Designing a Minibinder for a Putative Pre-16S rRNA Nuclease

A tryptophan, with an arginine as its helical neighbor, marks the binding site on the putative pre-16S rRNA nuclease of Francisella tularensis subsp. holarctica. Nearby strands offer small polar side chains and backbone groups. A 90-residue minibinder meets this surface mainly through its first and fourth helices.

Target sequence: MFQSLIAIDYGKARIGIASGQMITKTATPIGTVEAYDGVPNWIELDKIIKRWNPSDIIIGLPLDTQNFETDITKSAKDFAKEVQQRYQRKVHLINEAYSTREARWRLEEVKSKKVSHIKVDALAACVILETWMSEN

Starting binder sequence: MSEKEREEREATEALEFFAFEAEFLLEFGDREELGAMVLEAMGQENPADTLSKMRAKGEEARAAGKSNEEILEIAREFHRKVKEAILAAQ

Modelled complex:
């Protein structure tokens, strides 16, 4: 019916998830999915992807400030390959070094505390999606 | 299709997306606090009505003669309110 986008902030213990649409170029933090040593709860992720039926999935590629790959970078690339194979959607990797810092700034701006269900990870995914939409 | 027809479809789709997004936030798990805030912002208790309410709002705006740009801004304003509620939820 409508075209939606999903962005993922990958982590080994937890992944952040945001949704968005190109018509308004808006993104919303919609939650997190637990992970164990980089393997997400695929049952939960499947539910999200099935429900949203995104045309595109954007995954942040965490690089250090000198643009070198780290262990988490390799895990994020492996995760992206699994997502593409599993869901058969367009997957985009976007270089993202500062999404967590931006997420914290937004929480500080509204003086948010005790926001356990809106975690820095989900808001970082929101920043990732906004960045991708601004460039595409 | 005409530019006007495309703009009308896009404005309607933006509202429908937003209703769907609110419905998702109300249904899934550890986001119950966000669900309550979304319901308050929309004036509804029942998540199942959210999509139909957003569609009805689009139809109402068209019946009132609002432009496609005005309808699209309504969609953006609802998103802004929901996002602010999500960020402010404690």
């Amino acid at each position: 019916m409508f075209q939606s986008l999903i962005a993922i902030d990958y982590g080994k213990a937890r992944i952040g998830i945001a949704s968005g649409q190109m018509i308004t170029k808006t993104a919303t933090p919609i939650g997190t999915v637990e992970a164990y040593d980089g393997v997400p709860n695929w049952i939960e992720l499947d539910k999200i992807i099935k429900r949203w039926n995104p045309s595109d999935i954007i995954i942040g590629l965490p690089l250090d400030t000198q643009n070198f790959e780290t262990d988490i970078t390799k895990s994020a690339k492996d995760f992206a390959k699994e997502v593409q194979q599993r869901y058969q959607r367009k997957v985009h990797l976007i270089n993202e070094a500062y999404s967590t810092r931006e997420a914290r700034w937004r929480l500080e701006e509204v003086k948010s505390k005790k926001v356990s269900h809106i975690k820095v990870d989900a808001l970082a995914a929101c920043v990732i999606l906004e960045t991708w939409m601004s460039e595409n | 299709m005409s530019e006007k027809e495309r703009e009308e479809r896009e404005a309607t789709e933006a509202l429908e997306f937003f209703a769907f997004e609110a419905e998702f936030l109300l249904e899934f798990g550890d986001r119950e606090e966000l669900g309550a805030m979304v319901l308050e912002a929309m004036g509804q208790e029942n998540p199942a009505d959210t999509l139909s309410k957003m569609r009805a709002k689009g139809e109402e705006a068209r019946a009132a003669g609002k432009s496609n740009e005005e309808i699209l801004e309504i969609a953006r304003e609802f998103h802004r309110k929901v996002k602010e509620a999500i960020l402010a939820a404690q």

Every structure and change in binding described here is a computational prediction, not an observation. Each variant is built on and compared with the current lead, initially the starting binder. Edits always belong to the binder.

1. Problem: E27, on the binder's first helix, forms a salt bridge with target R51. What does E27N do? Solution: Predicted affinity is essentially unchanged, and the edit is not kept. The shorter, neutral asparagine finds no lasting partner, which suggests that the bridge contributes little.

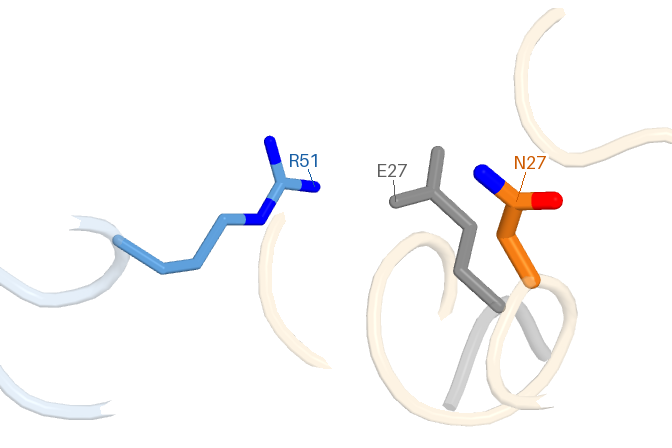
E27N beside target R51, with the old side chain in gray, the new one in orange and target residues in blue. The close-ups each come from a single predicted structure, whose polar contacts are dashed; the discussion ignores those that don't recur across predictions.

2. Problem: On the first helix, E21 hydrogen bonds to target S19 and T28 and rests against T28 and W52. On the fourth, I86 touches target P29. How do E21Q and I86V fare together? Solution: Predicted affinity holds steady, so the current lead stays. Both new side chains keep those contacts, while binder R31 gains a hydrogen bond to the target's T32 backbone and binder K83 loses one to its A27 backbone. Position 21 can apparently do its job without a charge.

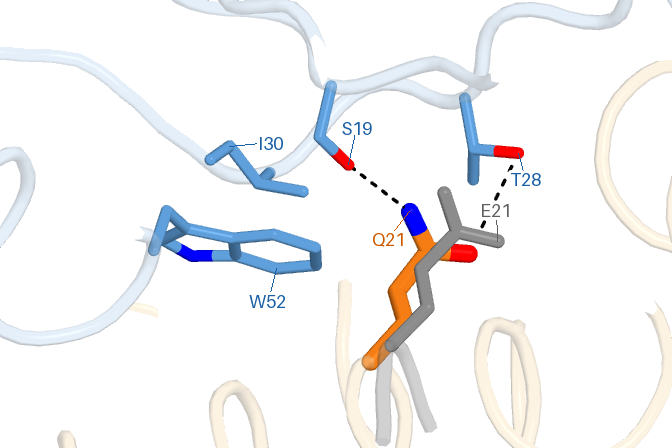
E21Q with target S19, T28, I30 and W52.

3. Problem: F20, on the first helix, lies against target F2, R51 and W52, and F28, in the following loop, touches target K47. What comes of F20E with F28R? Solution: There is no clear shift in predicted affinity, and neither edit is adopted. E20 forms a salt bridge with target R51 and still touches W52, while R28 hydrogen bonds to the backbone of target T32. New polar contacts may offset the lost aromatic packing.

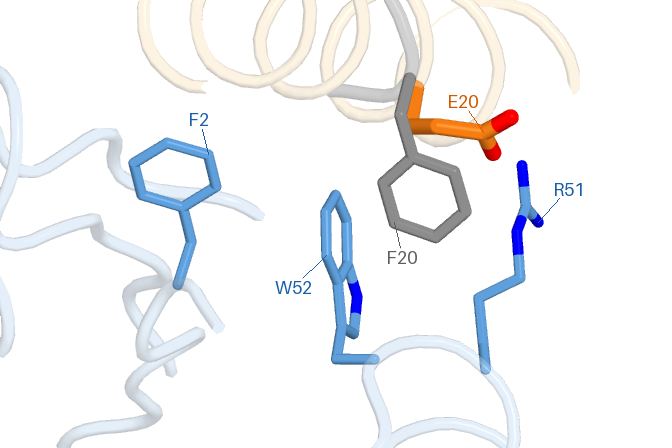
F20E with target F2, R51 and W52.

4. Problem: Suppose F20E again removes the ring beside target F2, R51 and W52, now paired with E23Q, at a first-helix position that only grazes R51. What follows? Solution: Predicted affinity stays about level, leaving the current lead in place. E20 pairs with target R51, and Q23 remains peripheral. Position 20 seems able to engage the arginine through either a ring or an opposite charge.

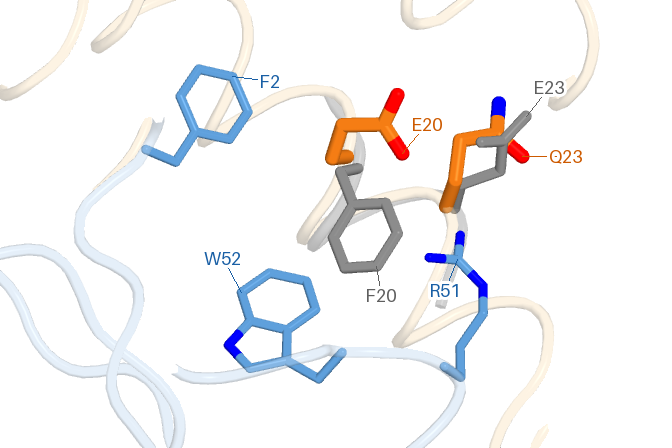
F20E and E23Q with target F2, R51 and W52.

5. Problem: E21 hydrogen bonds to target S19 and T28, and E27 pairs with target R51. What happens with E21I and E27Y? Solution: Predicted affinity decreases sharply, and the variant is dropped. It cannot be placed reliably on the target, so its contacts are unknown. Isoleucine lacks the hydrogen bonding that glutamate and glutamine share, a plausible cause, though the bulky tyrosine may also contribute.

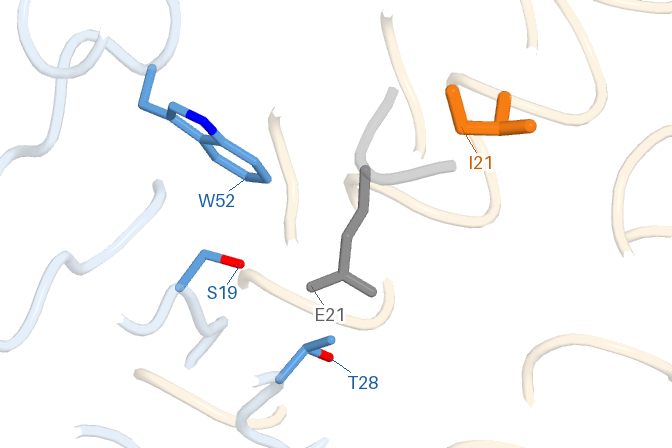
E21I, with the variant overlaid on the earlier design's pose, near target S19, T28 and W52.

6. Problem: A14, on the first helix, makes a backbone hydrogen bond with target Q21, while L34, on the second, has no consistent partner. How does A14Y with L34Q compare? Solution: A large decrease in predicted affinity rules the pair out. No dependable binding arrangement emerges. Tyrosine might crowd the interface, or glutamine might disturb the binder's own packing, but this variant cannot separate the two.

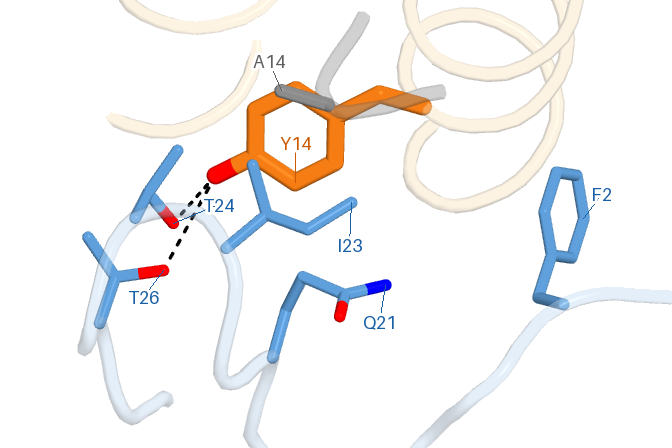
A14Y with target F2, Q21, I23, T24 and T26.

7. Problem: The binder's loop residue F28 leans on target K47. What does F28Q do alone? Solution: Predicted affinity increases, and this variant becomes the current lead. Q28 makes no persistent contact, while binder A14 now touches target I23. A polar side chain may suit this edge of the interface, although the contacts do not clearly explain the gain.

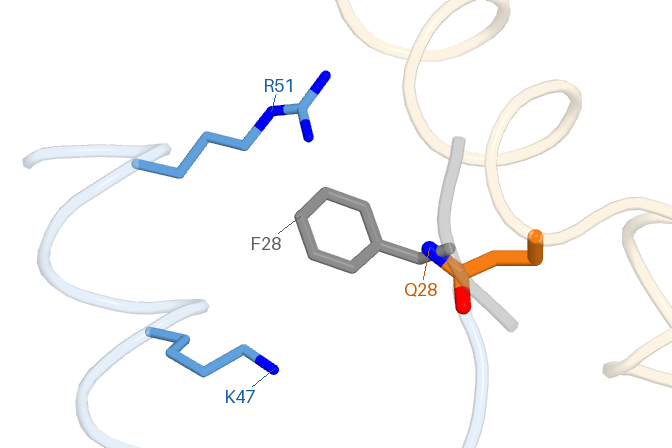
F28Q with target K47 and R51.

8. Problem: M37, on the second helix, touches target K119. H79, on the fourth, rests on target T26 and hydrogen bonds to T28 and the A27 backbone. What do M37A and H79D bring? Solution: The pair increases predicted affinity and is carried forward. A37 loses touch with the target, and D79 keeps target T26 but gives up the hydrogen bonds and sits near the similarly charged E130. Meanwhile, binder R76 gains a hydrogen bond to the target's T24 backbone, and binder I86 settles against target K119. This rearrangement may outweigh the local losses, but neither edit can be credited alone.

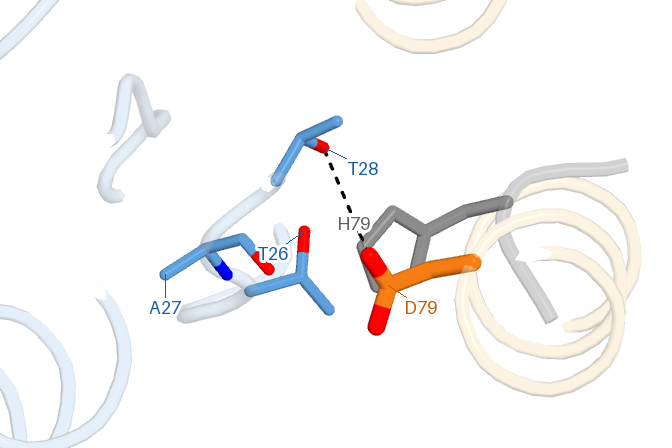
H79D with target T26, A27 and T28.

9. Problem: I86 now meets target K119 through both packing and a backbone hydrogen bond. What does I86V do in this setting? Solution: Predicted affinity decreases, so isoleucine stays. Valine merely brushes target P29, and the hydrogen bonds from binder E33 and R76 to target S116 and T24 disappear. The same edit is tolerated alongside E21Q in variant 2, so the longer side chain may matter only once it engages target K119.

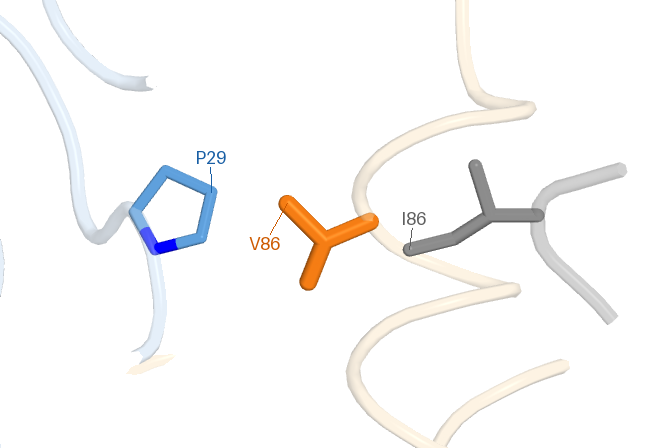
I86V near target P29, with the old binder overlaid on the new pose.

10. Problem: D79 touches target T26 and lies near the acidic E130, while L87, further along the binder's fourth helix, contacts target V110. What about D79N with L87A? Solution: An increase in predicted affinity makes this the current lead. N79 keeps target T26 and restores hydrogen bonds to T28 and the A27 backbone, and A87 makes a backbone hydrogen bond with target K111. The amide probably helps by supplying a donor and removing repulsion, though the two edits are not separated here.

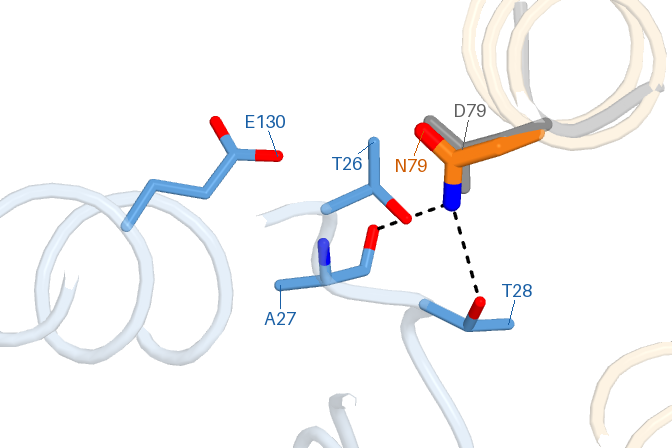
D79N with target T26, A27, T28 and E130.

11. Problem: K83, on the fourth helix, forms a salt bridge with target E130, hydrogen bonds to the A27 backbone and lies along P29 and L123. Binder E27 pairs with target R51. How do E27D and K83E fare? Solution: Predicted affinity decreases steeply, and both are discarded. D27 preserves its bridge, but E83 loses the lysine's contacts and puts a negative charge beside target E130. The charge reversal is the likelier cause, especially as position 27 tolerates asparagine.

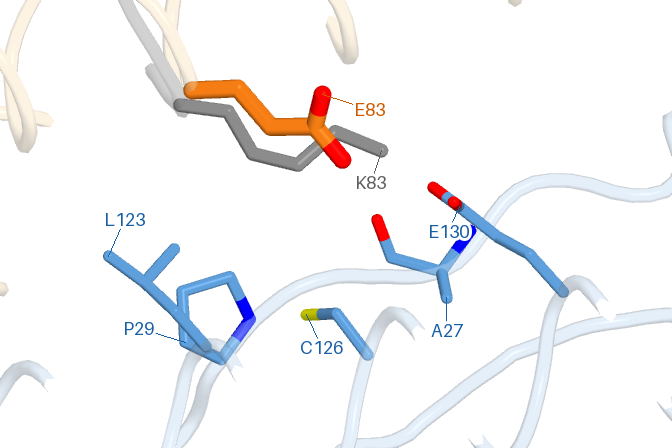
K83E with target A27, P29, L123, C126 and E130.

12. Problem: F17, on the first helix, nestles among target F2, S4, G20, Q21 and W52, and binder N79 hydrogen bonds to target A27 and T28. What results from F17Q with N79Q? Solution: The result is a large decrease in predicted affinity, and the current lead stands. Q17 hydrogen bonds to the target's G20 backbone but loses W52, while Q79 keeps the asparagine's contacts and adds a hydrogen bond to target T26. The extra bonds probably cannot replace aromatic packing, although the longer side chain at 79 could carry its own cost.

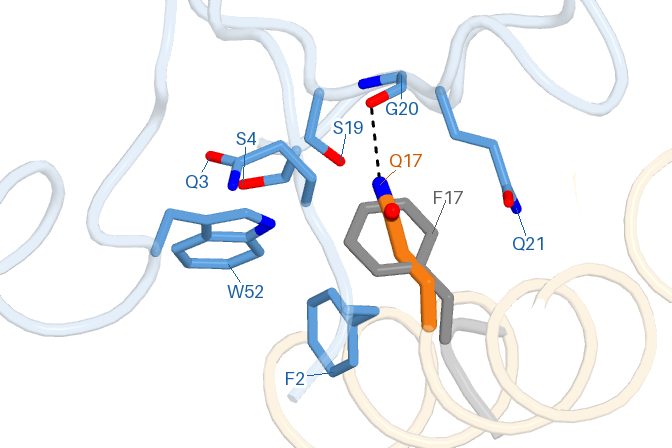
F17Q with target F2, S4, G20, Q21, W52 and their neighbors.

13. Problem: F24, on the first helix, covers target I30, R51 and W52, and binder N79 holds the target strand at T26, A27 and T28. What is the effect of F24V and N79M? Solution: They greatly decrease predicted affinity and are not retained. The modelled complex is too uncertain to show contacts. Valine offers less packing surface and methionine lacks the amide's hydrogen bonding, so either could be responsible.

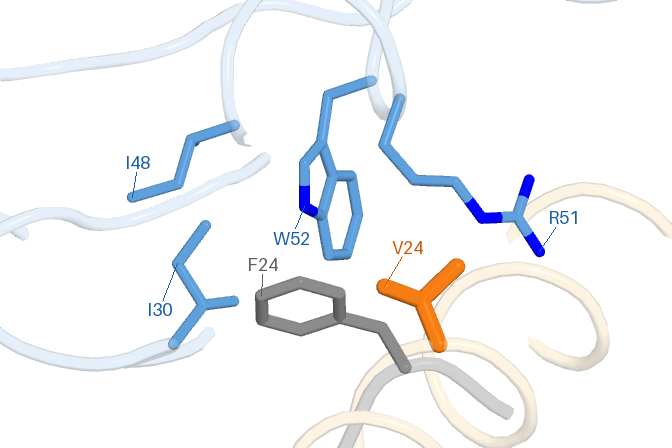
F24V with target I30, I48, R51 and W52.

14. Problem: N79 hydrogen bonds to target T28 and the A27 backbone. What does N79D do by itself? Solution: Predicted affinity decreases, and asparagine remains. Aspartate only skims target T26 and T28, presumably because it cannot donate a hydrogen bond and is disfavored near target E130. This isolates a benefit of asparagine and suggests that variant 8 may improve despite its aspartate.

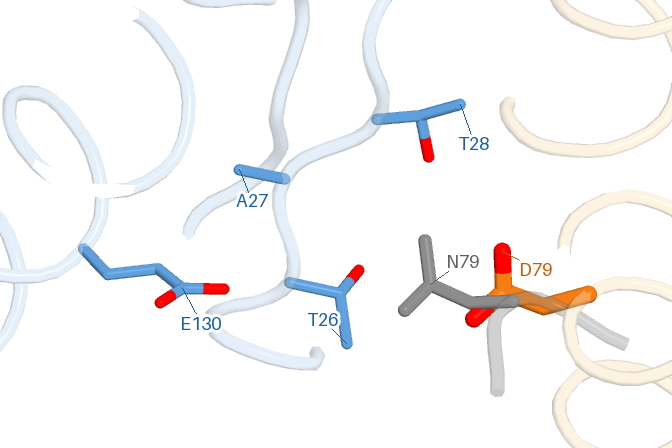
N79D with target T26, A27, T28 and E130.

15. Problem: E23 makes glancing contact with target R51, while E33, on the second helix, hydrogen bonds to target S116 and touches K119. Where do E23Y and E33Y take the design? Solution: Predicted affinity decreases by a wide margin, and the pair is set aside. Without a trustworthy placement, contacts cannot explain why. One possibility is that a bulky ring fits poorly at position 33.

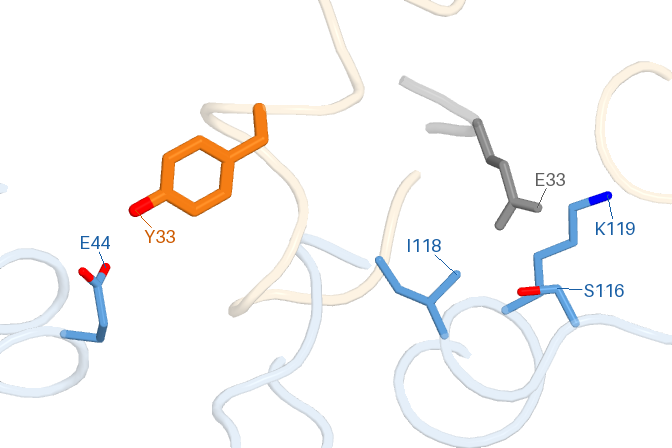
E33Y, with the variant overlaid on the earlier design's pose, near target E44, S116, I118 and K119.

16. Problem: A14 makes its backbone hydrogen bond with target Q21 and also touches I23. What does A14Y do alone? Solution: It decreases predicted affinity substantially, so alanine is kept. Tyrosine touches target Q21, I23 and T24, but the backbone hydrogen bond is gone. The ring probably keeps the helix from approaching closely, which could also account for variant 6.

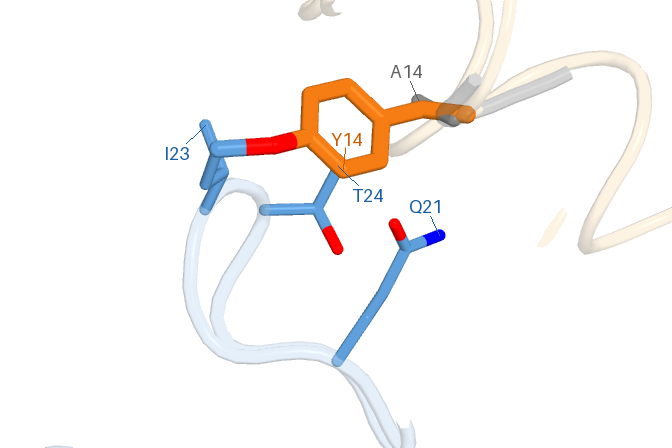
A14Y with target Q21, I23 and T24.

The best design overall is variant 10, which carries F28Q, M37A, H79N and L87A relative to the start. Its predicted affinity is far higher than the starting binder's, and its interface is modelled with confidence.

Final binder sequence: MSEKEREEREATEALEFFAFEAEFLLEQGDREELGAAVLEAMGQENPADTLSKMRAKGEEARAAGKSNEEILEIAREFNRKVKEAIAAAQ

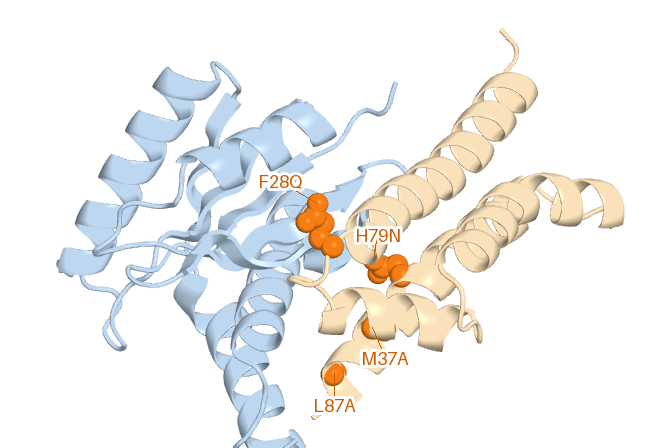
The whole final complex, with the target in pale blue, the binder in pale orange and side chains that differ from the start as orange spheres.

What, then, does this target want? On the binder's first helix, the predictions favor a small residue at 14, aromatic rings at 17 and 24 around target W52, and a hydrogen-bonding side chain at 21 facing target S19 and T28. On the fourth helix, they favor asparagine at 79 against the target strand, lysine at 83 opposite target E130, and isoleucine at 86 once it meets target K119. The preferences at 17, 21, 24 and 83 are less certain because they rest on paired edits.

Binder positions 20 and 27 are more forgiving, and glutamine is preferred to phenylalanine at 28. The predictions argue against bulk at 14, acidic side chains at 79 or 83, paired tyrosines at 23 and 33, and trading the central aromatic packing for extra hydrogen bonds.